The target was ribonuclease VapC from Pseudomonadota, a member of a family of RNA-cleaving toxins found in bacterial toxin-antitoxin systems. Its site was a mostly helical surface where charged side chains lay among hydrophobic ones, and the binder was a nanobody of 113 residues. All structures and outcomes here are computed predictions, and none was measured in an experiment.

Target sequence: MSAYIDTSALAKCYIREPRSLDVLDWVDAQDEVATSPLTLVEFRCVLARRRRAQQIDLQLERVALAEFDRDVQATAWRIQQDASSLFVEARQLIDLIPELPLRALDALHLAYARHYGAVSFATADKHQADAARALGIPVFTFY

Starting nanobody: DVQLVESGGGLVQPGGSLRLSCAASESLIYIRRMAWYRQGPGEQRELVAVITRKGSTNYADSVKGRFTISRDNAKNMVYLLMSNLRPEDTAVYYCNRNGLDPWGQGTQVTVSS

Modelled complex:
Amino acid sequence: MSAYIDTSALAKCYIREPRSLDVLDWVDAQDEVATSPLTLVEFRCVLARRRRAQQIDLQLERVALAEFDRDVQATAWRIQQDASSLFVEARQLIDLIPELPLRALDALHLAYARHYGAVSFATADKHQADAARALGIPVFTFY
Amino acid sequence: DVQLVESGGGLVQPGGSLRLSCAASESLIYIRRMAWYRQGPGEQRELVAVITRKGSTNYADSVKGRFTISRDNAKNMVYLLMSNLRPEDTAVYYCNRNGLDPWGQGTQVTVSS
Repeated sequence: MSAYIDTSALAKCYIREPRSLDVLDWVDAQDEVATSPLTLVEFRCVLARRRRAQQIDLQLERVALAEFDRDVQATAWRIQQDASSLFVEARQLIDLIPELPLRALDALHLAYARHYGAVSFATADKHQADAARALGIPVFTFY
Repeated sequence: DVQLVESGGGLVQPGGSLRLSCAASESLIYIRRMAWYRQGPGEQRELVAVITRKGSTNYADSVKGRFTISRDNAKNMVYLLMSNLRPEDTAVYYCNRNGLDPWGQGTQVTVSS
């Protein structure tokens, strides 16, 4: 049984930020932590944005990416598979909670978590946490 | 980035034991994986052992059952306990986070009859 982590929380495992130790402790406590293929792209973007903004240097960007890739290869993150229905499922989630400001990428993370039956959802994004709660998924927050 | 300094190498007879130490310049509690590598004469550097933050370990087949990796997050230390050493374990041993440059000076282990 897998817990799910989105990119906002996952990034704290590789970039030292407030709540990084809390995320690392949470991850260590889980039997298995899953994420989506979307995280592969989003995390790369997070690192590039932080480097361009001079919040991390080129060496830290390279190290963080290499560590993430090794974690994926070692199955420390379960990268969930695409299914043909996931985009439709994500769209339907927006319909289910129309009062919440659920962005496209946020909806996709929830669709992956829900489709594969995640036992909990970890995020450092308040809007994502609100949406996961509205869908009845137990939530761990790191904002 | 974390600076890593290896120590504890030396000359030892076959069947002997050594404990290598790796001192980190900053807190290991943020580091998910630490590893030992080695490079023998004329050889490529190879992964020897890995330890994760939660203590899970993995070993190269050539050292499994003889080597033990450990970490002490409070002291910012990673260790490699080497037992039943063989001449083929002769190498410079390096501590590294992810197999990327820069590498430290390493510590020489020589197993000689």

Residues are numbered sequentially along each chain, without an antibody numbering scheme. One side of the site ran from target Cys13 to Gln30, the other from Gln59 to Trp77. The nanobody's CDR1 reached both sides, CDR2 met the first and CDR3 the second. Each candidate was made from, and compared with, the best design so far, called the incumbent.

The first candidate carried p.Asp101Tyr in CDR3, where the aspartate had backbone hydrogen bonds with target Gln59 and Arg62. Predicted affinity was about the same, and the incumbent stayed. Tyrosine kept the Gln59 bond, while the Arg62 bond and one from binder Arg53 to the target Leu24 backbone disappeared. A contact made through the backbone probably depended little on the side chain.

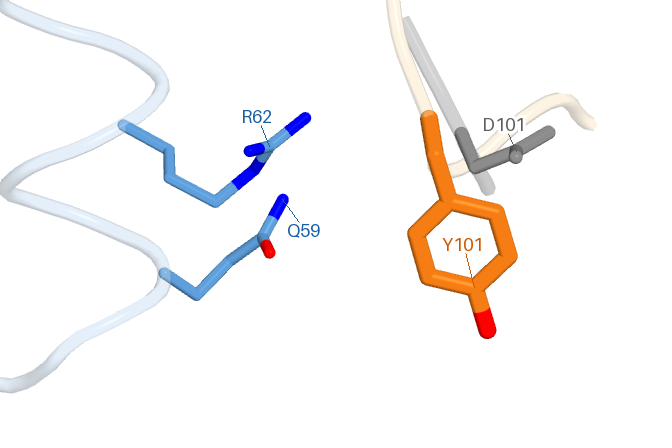
The edit p.Asp101Tyr beside target Gln59 and Arg62, with the old side chain gray, the new one orange and target residues blue. Throughout, dashed lines are the polar contacts of just the one model drawn; the description keeps to bonds found in a majority of the models.

In CDR1, p.Ile29Ala shortened a side chain that rested against target Leu21. Predicted affinity rose, and the edit was kept. Alanine only grazed Leu21 and Leu24, but binder Lys54 gained a hydrogen bond to the backbone of target Asp28. Removing bulk may have let the neighboring loops settle better.

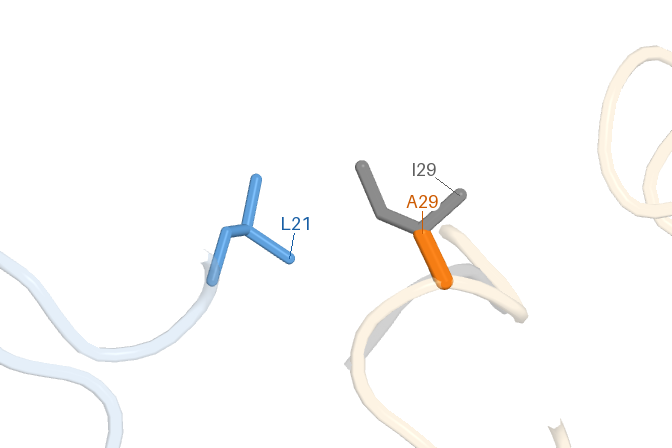
The edit p.Ile29Ala beside target Leu21.

Nearby, p.Ser27Gly replaced a serine that had only brushed target Arg16. This candidate was predicted to bind more tightly and became the incumbent. Glycine made equally little contact, so the interface offered no explanation, although its backbone freedom may have suited the loop.

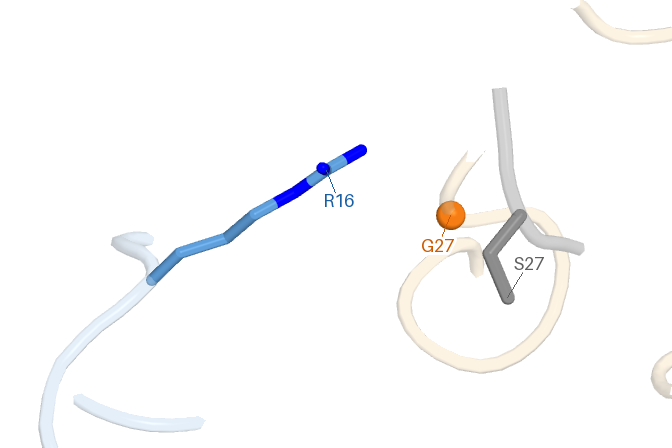
The edit p.Ser27Gly near target Arg16.

Next came p.Arg33Tyr, at a CDR1 arginine that by then formed a salt bridge with target Asp71. The edit was predicted to be harmful and was dropped. Tyrosine lay against Arg70 and Asp71 and hydrogen-bonded to the latter, while binder Asn98 gained a hydrogen bond to Arg70. In this setting, those contacts apparently did not repay the lost charge pair.

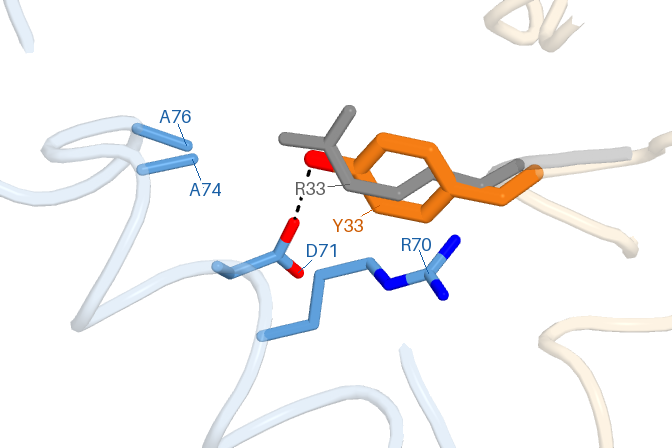
The edit p.Arg33Tyr with target Arg70, Asp71, Ala74 and Ala76.

The edit p.Arg32Lys changed a CDR1 arginine that lay against target Tyr14 and Leu24 and paired with Asp71. Predicted affinity fell, so arginine stayed. Lysine kept the salt bridge and the Leu24 contact, but met Tyr14 through a hydrogen bond in place of packing. Positive charge alone seemed insufficient, perhaps because arginine's flat guanidinium group fitted better beside the ring.

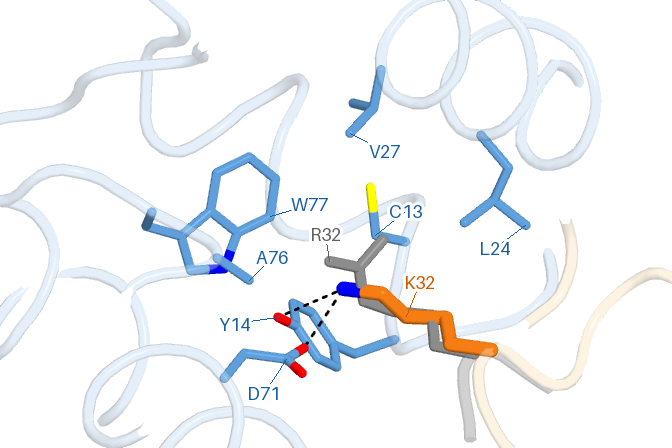
The edit p.Arg32Lys among target residues including Tyr14, Leu24 and Asp71.

The following candidate combined p.Arg33Tyr/p.Asn98Glu/p.Leu100Ile. Arg33 had paired with target Asp71; in CDR3, Asn98 had touched Val63 and made a backbone hydrogen bond with Arg70, and Leu100 had skimmed Arg62, Val63 and Ala66. The combination was computed to be favorable, and all three edits were carried forward.

Tyr33 packed against target Glu67, Arg70 and Asp71, with a hydrogen bond to Asp71. Glu98 formed a salt bridge with Arg70, despite lying close to the like-charged Glu67, and Ile100 settled against Arg62 and Val63. Since the tyrosine alone had been unfavorable in the prediction, its value probably depended on the CDR3 edits, though no single edit could be credited.

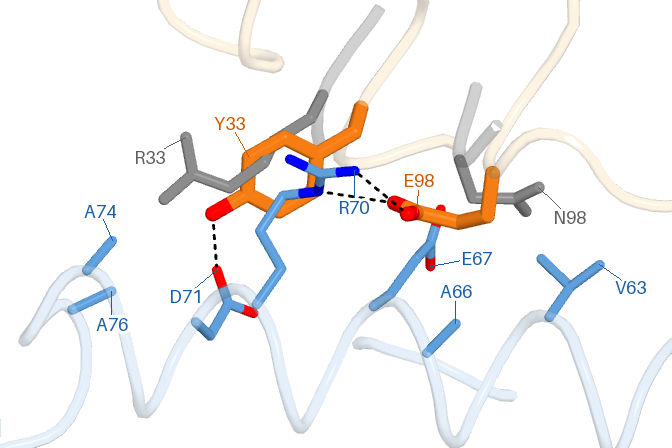
The edits p.Arg33Tyr/p.Asn98Glu among target residues including Glu67, Arg70 and Asp71.

With p.Tyr30Asp/p.Tyr33Arg/p.Glu98Asn, two of those positions reverted, and CDR1 gave up a tyrosine that covered target Arg16, Ser20 and Leu21. Tyr33 and Glu98 had both engaged the helix around Arg70. Predicted affinity fell sharply, and the candidate was discarded. No reliable bound arrangement emerged, so new contacts could not be read. Arg33 and Asn98 had served in earlier designs, which cast suspicion on placing aspartate by the hydrophobic Leu21 without isolating it.

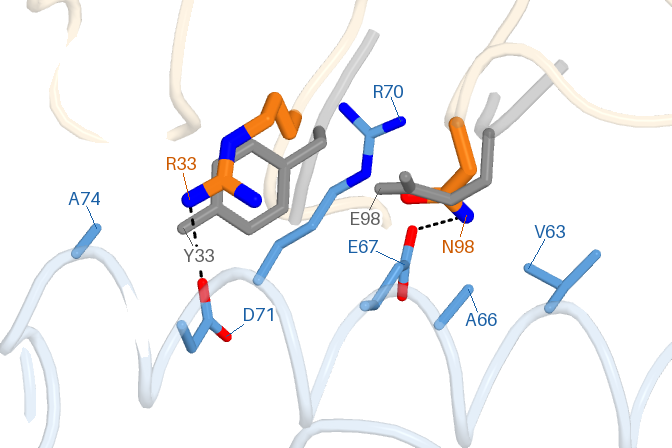
The edits p.Tyr33Arg/p.Glu98Asn with target residues including Glu67, Arg70 and Asp71.

On its own, p.Tyr30Leu put an aliphatic side chain in place of the ring over target Arg16, Ser20 and Leu21. The result was predicted to bind more weakly, and tyrosine was retained. Leucine touched the same residues, so the contacts did not explain the difference. A broad aromatic face may have covered this patch better.

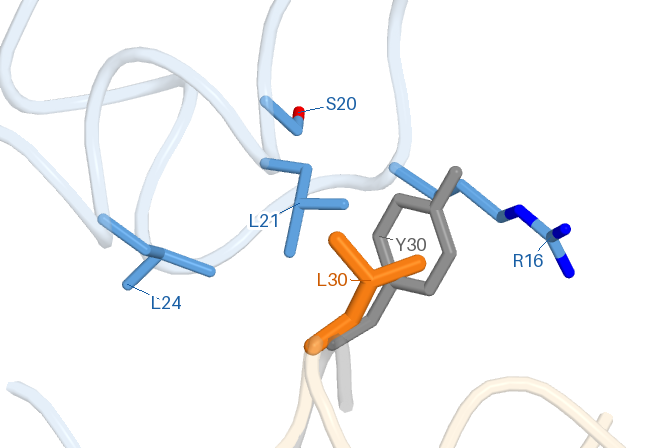
The edit p.Tyr30Leu with target Arg16, Ser20, Leu21 and Leu24.

In CDR2, p.Thr52Ser removed a methyl group from a residue with no persistent target contact. It was predicted to be beneficial and entered the incumbent. Serine also stayed clear of the target, but binder Arg32 gained a salt bridge with Asp28 and packing against Glu67, and binder Val50 reached Arg70. Glu98 no longer crowded target Glu67, while Ile100 lost touch with Arg62. The effect was presumably indirect, through a small shift in how the loops sat.

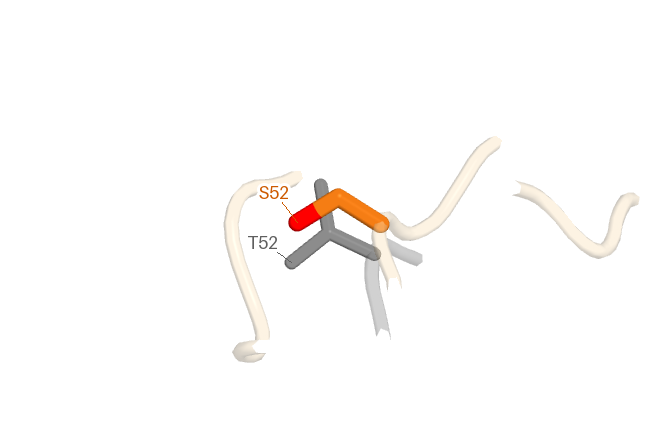
The edit p.Thr52Ser, with no target residue close enough to be drawn.

Another candidate carried p.Gly27Ser/p.Tyr33Val/p.Glu98Phe. Gly27 had been at the fringe by target Arg16, Tyr33 against Glu67, Arg70 and Asp71, and Glu98 along the same helix, paired with Arg70. The set was predicted to be strongly deleterious and was not kept. Ser27 remained peripheral, Val33 made no lasting contact, and Phe98 touched Arg70 but could not form a salt bridge. Binder Arg32 and Val50 also lost their newest contacts, suggesting a broadly disturbed fit.

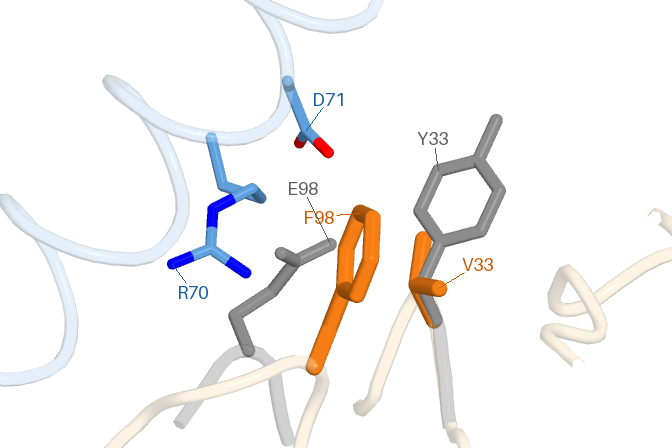
The edits p.Tyr33Val/p.Glu98Phe with target Arg70 and Asp71, the old binder laid onto the new pose.

The edits p.Glu26Asp/p.Tyr33Glu/p.Lys54Arg altered the CDR1 salt bridge to target Arg16, the ring beside Glu67 and Asp71, and a CDR2 contact with Asp28. A large drop in predicted affinity left the incumbent in place. Asp26 and Arg54 kept their partners, but Glu33 lost hold of the target, and binder Arg32 parted from Tyr14, Asp28 and Glu67. Repulsion between Glu33 and the nearby acids was a plausible cause, though it was not tested separately.

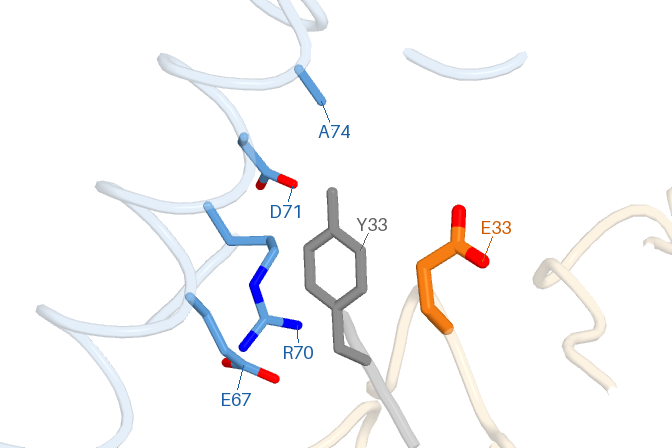
The edit p.Tyr33Glu with target Glu67, Arg70, Asp71 and Ala74.

All three loops changed in p.Tyr30Arg/p.Val50Gly/p.Ile100Tyr. Tyr30 had covered target Arg16, Ser20 and Leu21, Val50 had touched Arg70, and Ile100 had met Gln59 and Val63. This candidate was predicted to bind far more weakly and was set aside. Arg30 brought positive charge close to Arg16, Gly50 left Arg70, and binder Arg32 lost its bridge to Asp28, while Tyr100 kept the old contacts. Both repulsion and lost packing may have contributed.

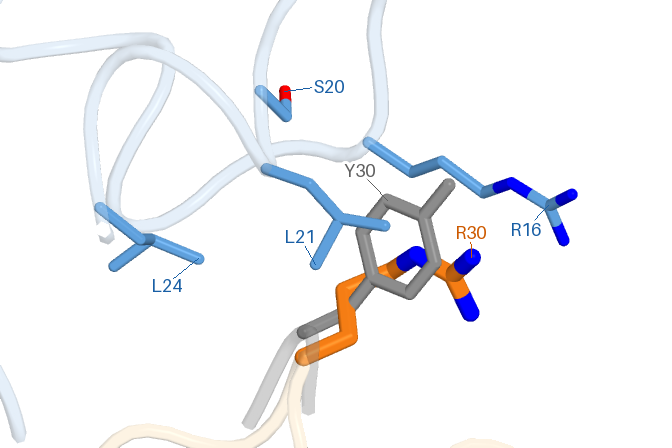
The edit p.Tyr30Arg with target Arg16, Ser20, Leu21 and Leu24.

The single edit p.Arg32Trp replaced an arginine that now touched target Cys13, Tyr14 and Glu67 and bridged Asp28 and Asp71. It was computed to be highly unfavorable, and arginine again stayed. Tryptophan packed against Cys13, Tyr14, Leu24 and Asp71 and hydrogen-bonded to Asp71, but the salt bridges were gone. Together with the lysine result, this suggested that the position needed both arginine's charge and its shape.

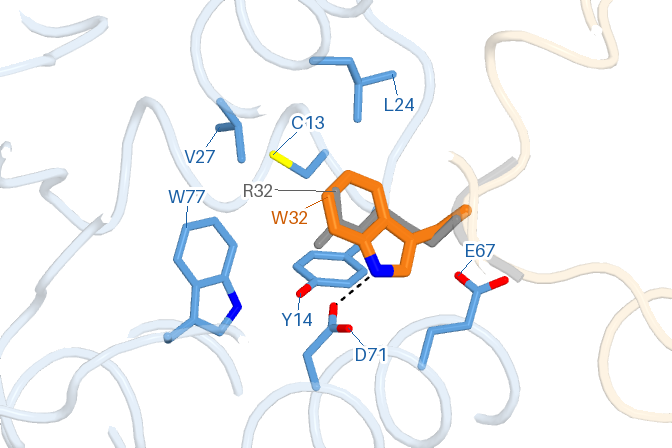
The edit p.Arg32Trp among target residues including Cys13, Tyr14, Leu24 and Asp71.

Back in CDR3, p.Asp101Asn removed the charge from a residue with a backbone hydrogen bond to target Gln59. The edit was predicted to be neutral, so the incumbent was unchanged. Asparagine preserved that bond and added another to Gln59. As with tyrosine, the side chain seemed to matter little.

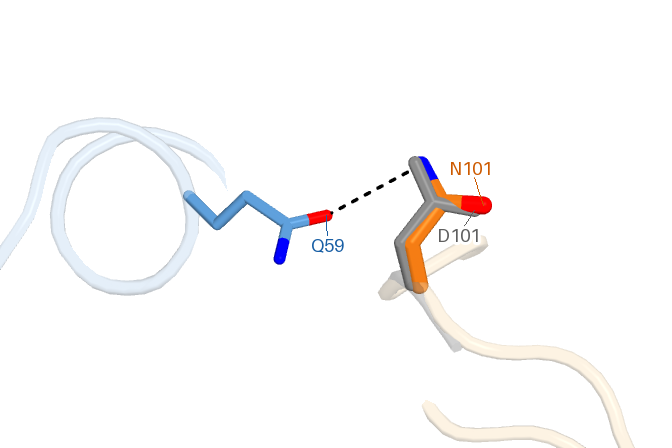
The edit p.Asp101Asn beside target Gln59.

Also in CDR3, p.Arg97Trp/p.Ile100Tyr/p.Asp101Lys replaced an arginine that touched target Val63 and paired with Glu67, an isoleucine against Gln59 and Val63, and the aspartate bonded to Gln59. Predicted affinity fell steeply, and none of the edits was adopted. Trp97 and Lys101 made no stable contact, Tyr100 moved to Ala66, Glu67 and Arg70, and binder Arg32 lost several partners. The loop appeared to have shifted, possibly for want of the Arg97 salt bridge, though the edits could not be separated.

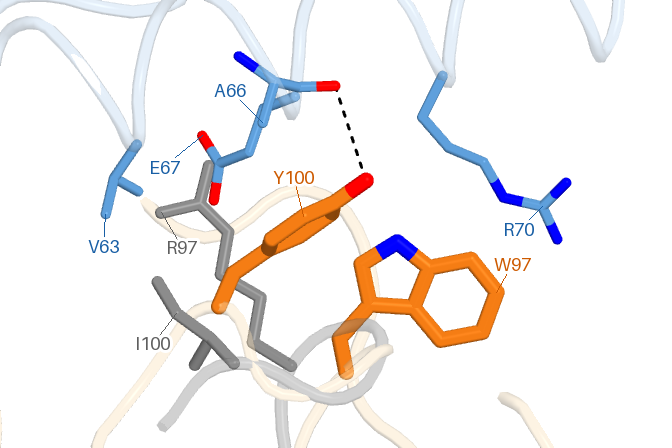
The edits p.Arg97Trp/p.Ile100Tyr with target Val63, Ala66, Glu67 and Arg70, the old binder laid onto the new pose.

The best design overall therefore carried p.Ser27Gly/p.Ile29Ala/p.Arg33Tyr/p.Thr52Ser/p.Asn98Glu/p.Leu100Ile. It was predicted to bind far more tightly than the starting nanobody, and its interface was modelled with confidence.

Final nanobody: DVQLVESGGGLVQPGGSLRLSCAASEGLAYIRYMAWYRQGPGEQRELVAVISRKGSTNYADSVKGRFTISRDNAKNMVYLLMSNLRPEDTAVYYCNREGIDPWGQGTQVTVSS

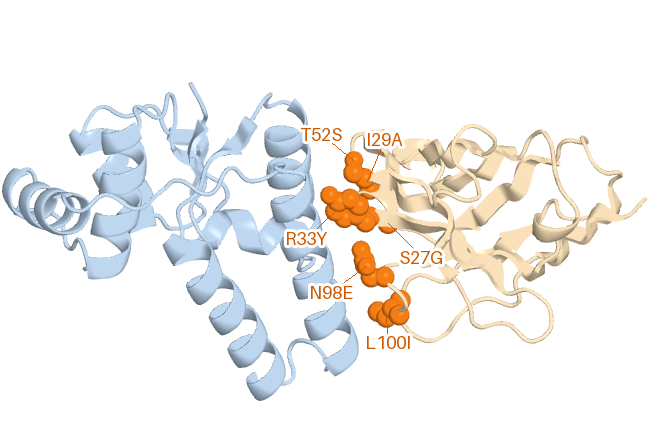
The final complex, with the target pale blue, the binder pale orange and side chains that differ from the start as orange spheres.

For this target, the predictions favored a binder that matched the site's charges and laid aromatic rings beside them. The clearest preferences were arginine at binder position 32, between target Asp28 and Asp71, and tyrosine at 30, over Arg16 and Leu21. Tyr33 was favored in company with Glu98 and Ile100, the glutamate pairing with target Arg70. Further salt bridges joined binder Glu26 to Arg16, Arg53 to Asp25 and Asp28, and Arg97 to Glu67, although none was tested alone.

Smaller side chains were favored at binder positions 27, 29 and 52, which ended with little or no target contact, and 101 tolerated tyrosine or asparagine. The predictions argued against lysine or tryptophan at 32 and leucine at 30. Less certainly, because the evidence came from combined edits, they also argued against a charge at 30, valine or glutamate at 33, and trading the salt bridges at 97 or 98 for aromatic bulk.